Client: My target is a GCN5 family acetyltransferase from an unclassified Marinomonas: MKEVKEGKAFLESKRLKLRQWQESDLVAFAKLNSDPKVMKFFPNPLGREQSDKLAERLKANISENAYGLWALELLESNTFIGFVGLNKVEVGTGIPDAPMVEIGWRLDASHWGKGYAPEAAKLALDYAFRELKLDEVYSFTSLLNEPSQRVMQKIGMQNTNQDFDHGMLEEGHRLRRHCLYRISSDDWLLTK

The starting design is a 64-residue minibinder: MITEEEFQALKAEIENLDDNDSRAVVALYLKINSADITAEQRKEAFELLDEKAAYVYSEYLGMH

How does it sit?

Consultant: Binder helix 2 lies against the target loop around M168. Helix 4 runs between that loop and the target helix bearing Q50, K53, L54 and R57, and the binder's tail reaches target W105 and R106. Every structure and effect here is computed by a prediction model, not measured.

Client: Would F46->N disrupt binding to the target?

Consultant: No, it is predicted to enhance binding, and this mutant becomes the template. The helix 3 phenylalanine rests against target E170, which asparagine scarcely reaches. Binder N33 now meets E170 and shifts a hydrogen bond from the target's L169 backbone to M168's. Removing the ring may let helix 2 settle closer.

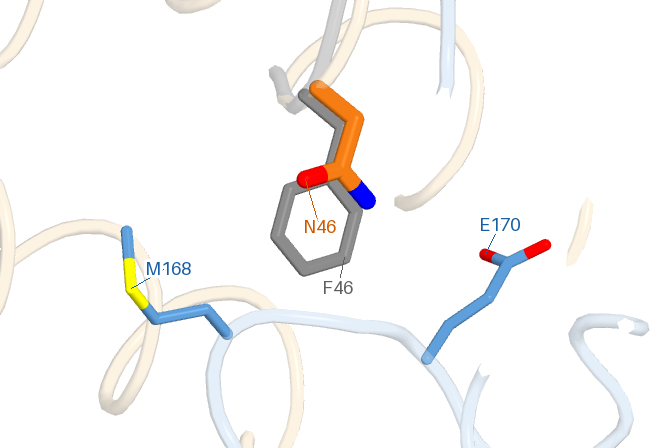
F46->N near target M168 and E170, with the old side chain gray, the new one orange and target residues blue. Here and below, any dashes link polar atoms that lie close in one sampled model; some don't hold up in repeat predictions, and the text doesn't count them.

Client: Is Y55->H a gain or a loss, in your view?

Consultant: A large predicted loss. This helix 4 tyrosine lies against target L46, Q50, K53 and L54. Histidine keeps only K53 and L54, and backbone hydrogen bonds to Q50 disappear here and at binder E51 and A54. The larger ring probably seats this whole stretch.

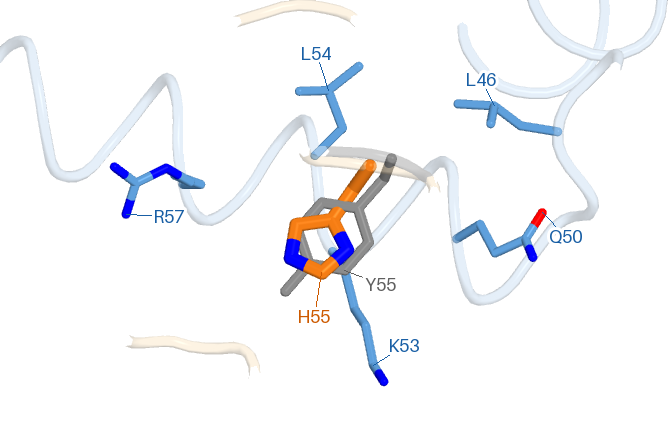
Y55->H beside target L46, Q50, K53 and L54.

Client: Consider K52->F, A53->S and Y57->W. Do they raise, lower or preserve binding?

Consultant: They lower it sharply in the model. Helix 4's Y57 bridges target F42, P43, M168 and L169, while tryptophan keeps only P43. Just before that helix, binder F52 gains a backbone bond to target Q50, and position 53 stays peripheral. I suspect the broken bridge, though no substitution is isolated.

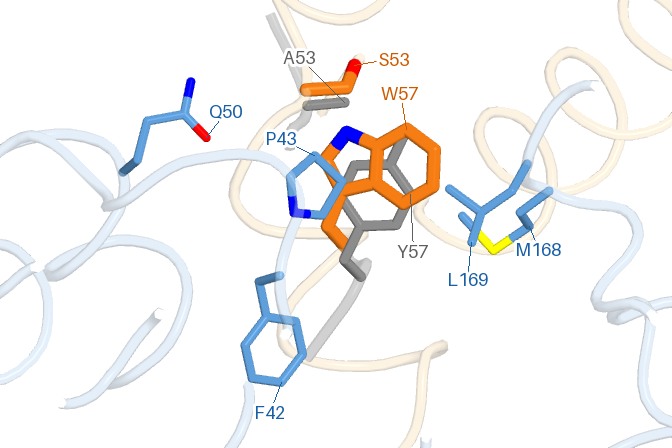
Y57->W and A53->S with target F42, P43, Q50, M168 and L169.

Client: How's binding affected by R23->F, L30->Q and A53->L?

Consultant: Very negatively, by prediction. In helix 2, position 23 trades target E90 for G92, and polar glutamine at 30 keeps target G167 but loses M168. Binder L53 finds no lasting partner, and binder D19 loses its salt bridge to target K53. Any of these could contribute.

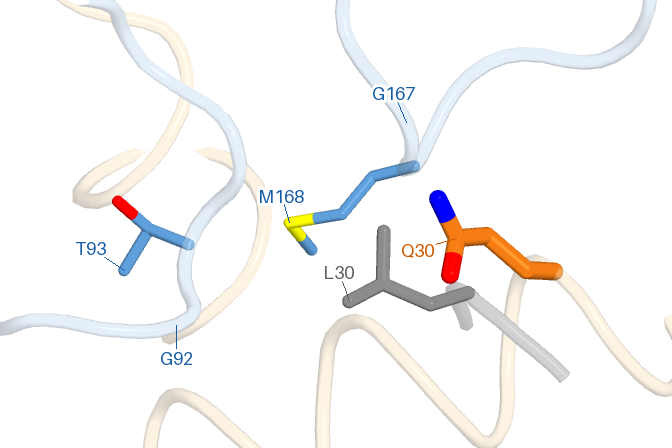
L30->Q beside target G92, T93, G167 and M168.

Client: Is binding lost with D50->L?

Consultant: Yes, predicted binding declines steeply. This helix 3 position gives up its backbone bond to target Q50 and leans on target N44. Despite new hydrogen bonds elsewhere, binder L30 leaves target G167 and M168, suggesting that a greasy residue at this polar spot shifts the binder.

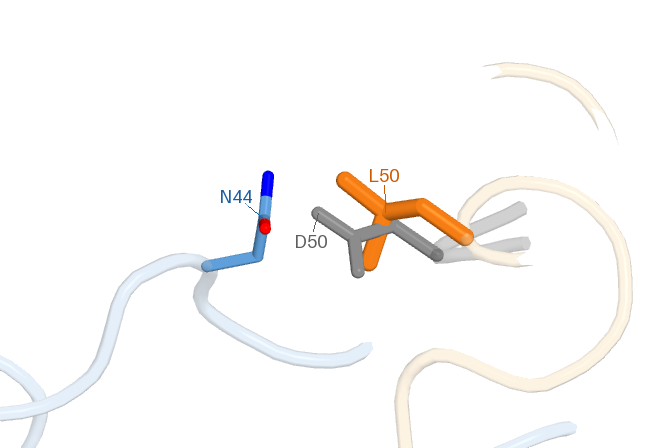
D50->L beside target N44.

Client: Say we engineer Y60->L into the binder. Gain, loss or no real change?

Consultant: A modelled loss. The helix 4 tyrosine touches target T93 and M168, and its backbone bonds to target H166. Leucine makes no consistent contact, so hydrophobicity alone seems insufficient.

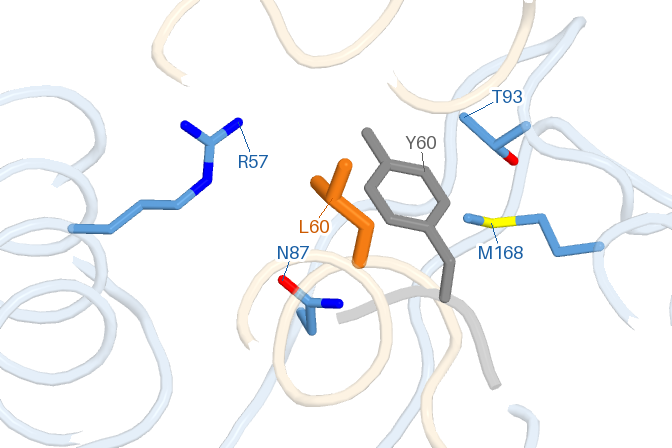
Y60->L with target N87, T93 and M168.

Client: Would E51->L, S58->Y and G62->F disrupt binding?

Consultant: Yes, disruption is predicted. Position 51 keeps its backbone bond to target Q50. In helix 4, serine's side-chain bond to target R106 gives way to a tyrosine spread over the target loop around F42. The tail's phenylalanine reaches target L69 and E102. Binder L61 loses its backbone bond to target H178, but contacts mostly grow and don't readily explain the decline.

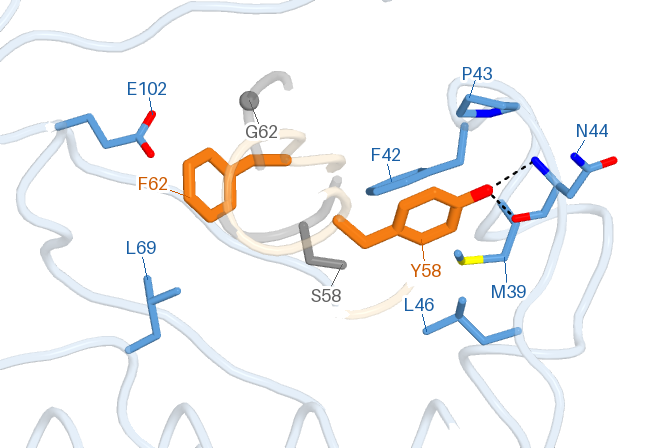
G62->F and S58->Y among target M39, F42, N44, L69 and E102.

Client: Would you call V26->S, A54->V and E59->K a gain or a loss?

Consultant: A heavy loss, as computed. Serine in helix 2 keeps target T93 but loses M168. In helix 4, valine presses on target L46, Q50 and K53, while lysine gives up glutamate's salt bridge with target R57 and turns toward N87 and K88. The charge reversal may matter, but so may either change in size.

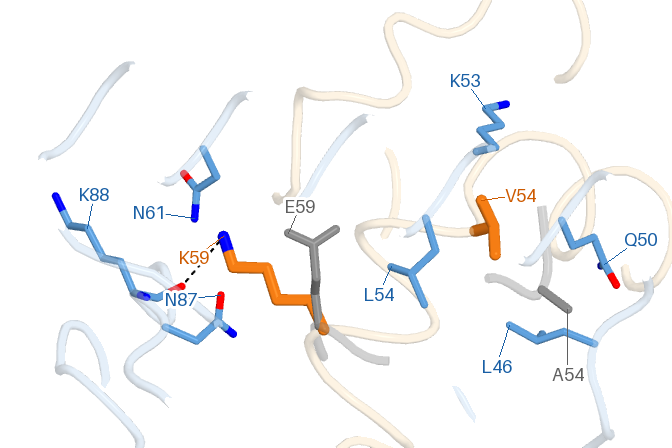
E59->K and A54->V with target L46, Q50, K53, N61, N87 and K88.

Client: Consider L61->K. Does it raise, lower or preserve binding?

Consultant: It lowers predicted binding. This tail leucine nestles among target F42, P43, H166, L169 and H178. Lysine manages only the F42 contact and a hydrogen bond to H178. A charge probably suits this largely nonpolar pocket poorly.

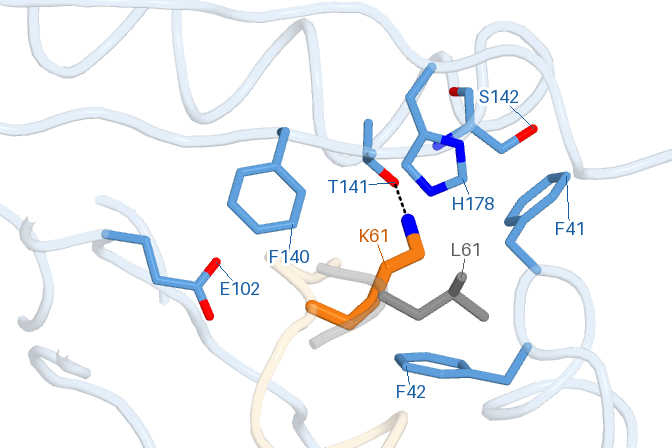
L61->K near target F42, F140 and H178.

Client: How's binding affected by Y60->R?

Consultant: Negatively, in the model. Arginine loses tyrosine's hold on target T93, M168 and H166 and merely brushes the surface nearby. Next door, binder E59 loses its hydrogen bond to target N61. As with leucine, the replacement seems to find no stable seat.

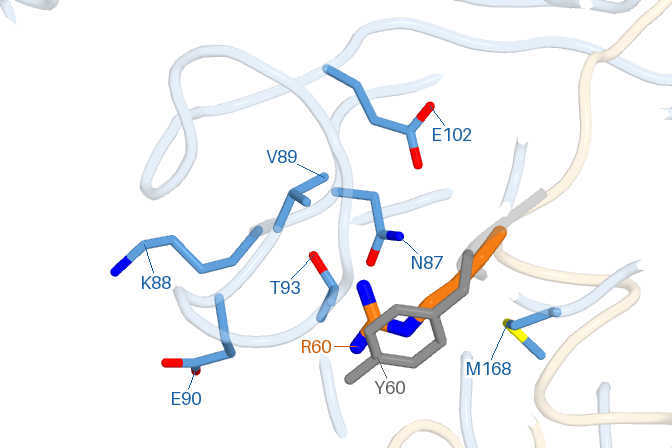
Y60->R with target N87, E90, T93 and M168.

Client: Is binding lost with Y29->L, L30->E and R42->N?

Consultant: Yes, a steep decline is predicted. Position 29 still touches target M168, but glutamate at 30 abandons G167 and M168, and asparagine in helix 3 no longer reaches target E170. Putting an acid near that acidic residue while removing an arginine may be unfavorable, though the effects can't be separated.

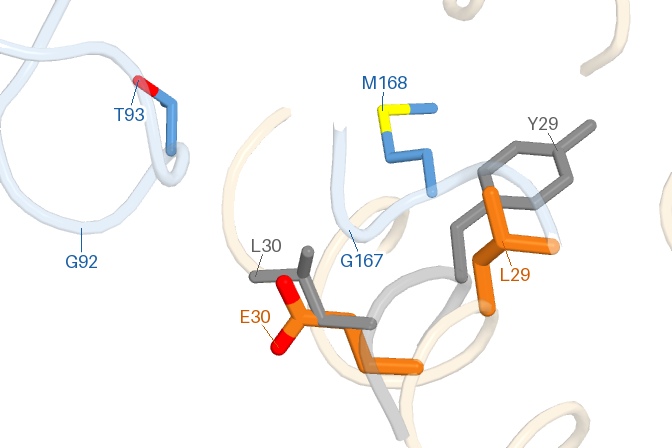
L30->E and Y29->L beside target T93, G167 and M168.

Client: Say we introduce M63->T. Gain, loss or no real change?

Consultant: A predicted gain, and it joins F46->N in the template. The tail methionine lies against target L69, F83, E102 and G104. Threonine keeps G104 and hydrogen-bonds to target W105, while its backbone bonds to target F140, T141 and N145. A small polar residue apparently lets the tail pair with the target's strands.

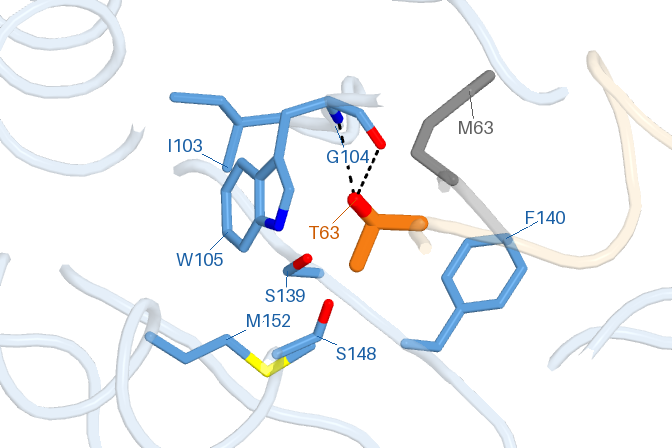
M63->T among target G104, W105, F140 and S148.

Client: Would E51->A disrupt binding?

Consultant: No, modelled binding looks undisturbed, and the template keeps E51. This helix 3 position bonds to target Q50 through its backbone, which alanine does too, so the side chain seems dispensable.

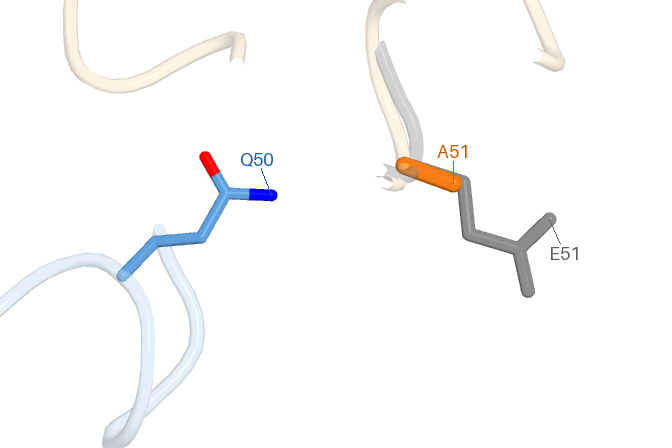
E51->A beside target Q50.

Client: Is L30->V a gain or a loss, in your view?

Consultant: Seemingly neither; the prediction is a wash, and the template is unchanged. Valine covers target G167 and M168 as leucine does, although binder V26 and Y60 slip off target T93. A smaller hydrophobic side chain appears sufficient.

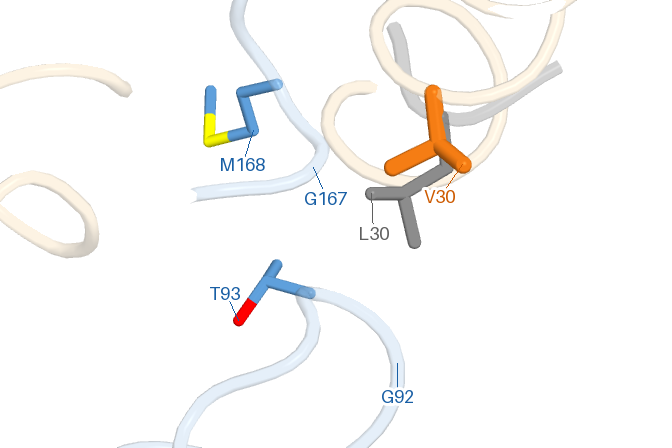
L30->V with target T93, G167 and M168.

Client: Consider L30->V together with E59->L and Y60->N. Do they raise, lower or preserve binding?

Consultant: They raise it in the model, and all three enter the template. Valine keeps its contacts. Leucine at 59 exchanges the salt bridge with target R57 for nonpolar contact with target L54. Asparagine at 60 retains target M168 and the backbone bond to H166, which leucine and arginine both lose there. Binder R42 also gains a salt bridge to target E170. Since valine alone is neutral, the helix 4 pair probably contributes, but neither substitution can be credited individually.

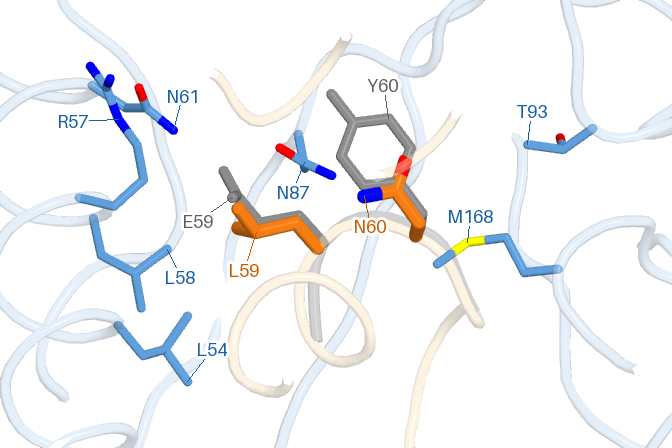
E59->L and Y60->N among target L54, R57, N87, T93 and M168.

Client: How's binding affected by V30->G?

Consultant: Very negatively, as computed. Glycine loses target M168 and hardly reaches G167, while binder N33 comes away from target M168 and L169. Helix 2 seems to need a nonpolar side chain here to stay seated on that loop.

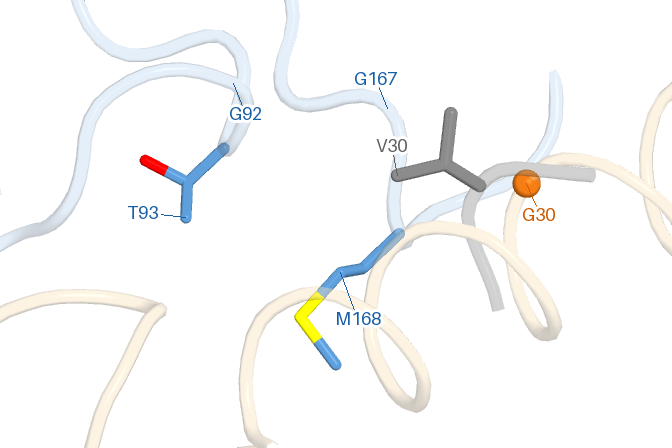
V30->G beside target G92, T93, G167 and M168.

Client: Is binding lost with D19->E, A54->G and Y55->H?

Consultant: Yes, it is expected to decline. Glutamate in the binder's loop preserves the salt bridge to target K53. Positions 54 and 55 both lose their backbone bonds to target Q50, and histidine again touches only target K53 and L54. That echoes Y55->H alone, though glycine may also loosen helix 4.

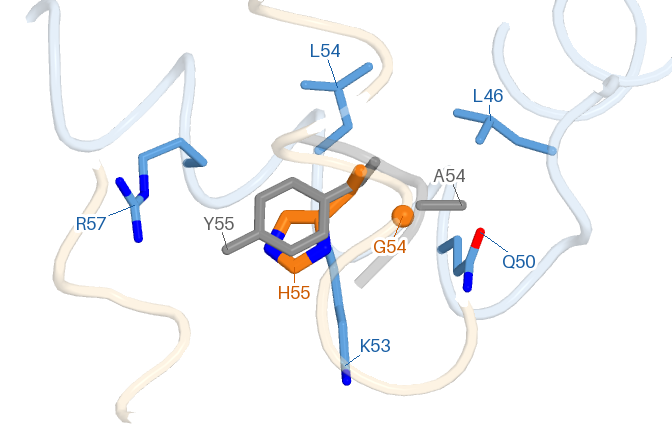
Y55->H and A54->G with target Q50, K53, L54 and R57.

Client: Say we engineer in H64->D. Gain, loss or no real change?

Consultant: A predicted loss. The terminal histidine fits against target V38, R106 and W112 and bonds to V38's backbone. Aspartate gains target F42 and a salt bridge with R106, but loses V38 and W112. The charge pair apparently can't replace the ring's fit.

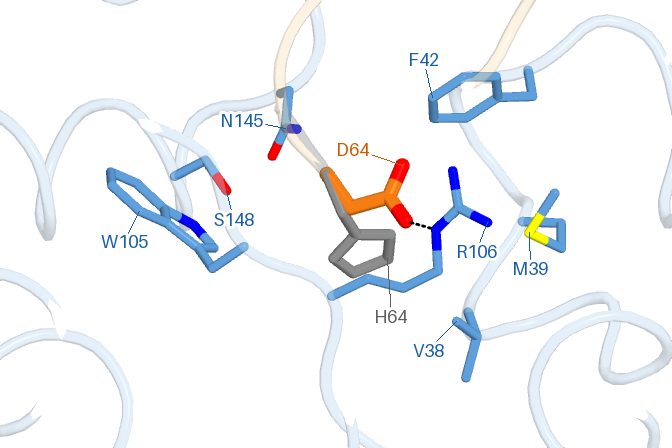
H64->D among target V38, F42, W105 and R106.

Client: Which design comes out best overall?

Consultant: The template carrying L30->V, F46->N, E59->L, Y60->N and M63->T. It is predicted to bind far better than the start, with a confidently modelled interface. Its sequence is: MITEEEFQALKAEIENLDDNDSRAVVALYVKINSADITAEQRKEANELLDEKAAYVYSLNLGTH

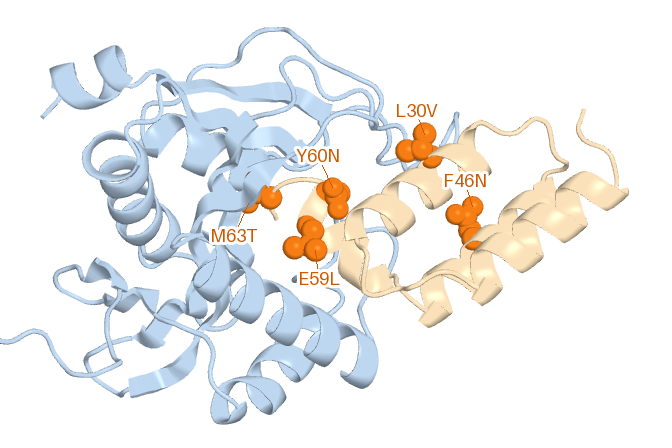
The whole final complex, with the target pale blue, the binder pale orange and the side chains that differ from the start as orange spheres.

Client: What does this target want from a binder?

Consultant: The predictions favor a hold on three regions. At the target loop around M168, they favor nonpolar cover from binder V26, Y29 and a leucine or valine at 30, with binder N33 and R42 meeting target E170. Asparagine does better than phenylalanine at 46.

In helix 4, they favor tyrosine at 55 against the target's Q50 helix, supported by nearby backbone bonds, and probably tyrosine at 57 between target P43 and M168. Leucine at 59 and asparagine at 60 work in combination, with the backbone bond to target H166 intact.

In the tail, they favor leucine in the pocket at 61, a small hydrogen-bonding threonine at 63 and histidine at 64.

They disfavor glycine at 30, leucine at 50, histidine at 55, leucine or arginine at 60, lysine at 61 and aspartate at 64. Polar residues at 30 and extra bulk at 57, 58 or 62 also look risky, though that evidence comes only from combined substitutions.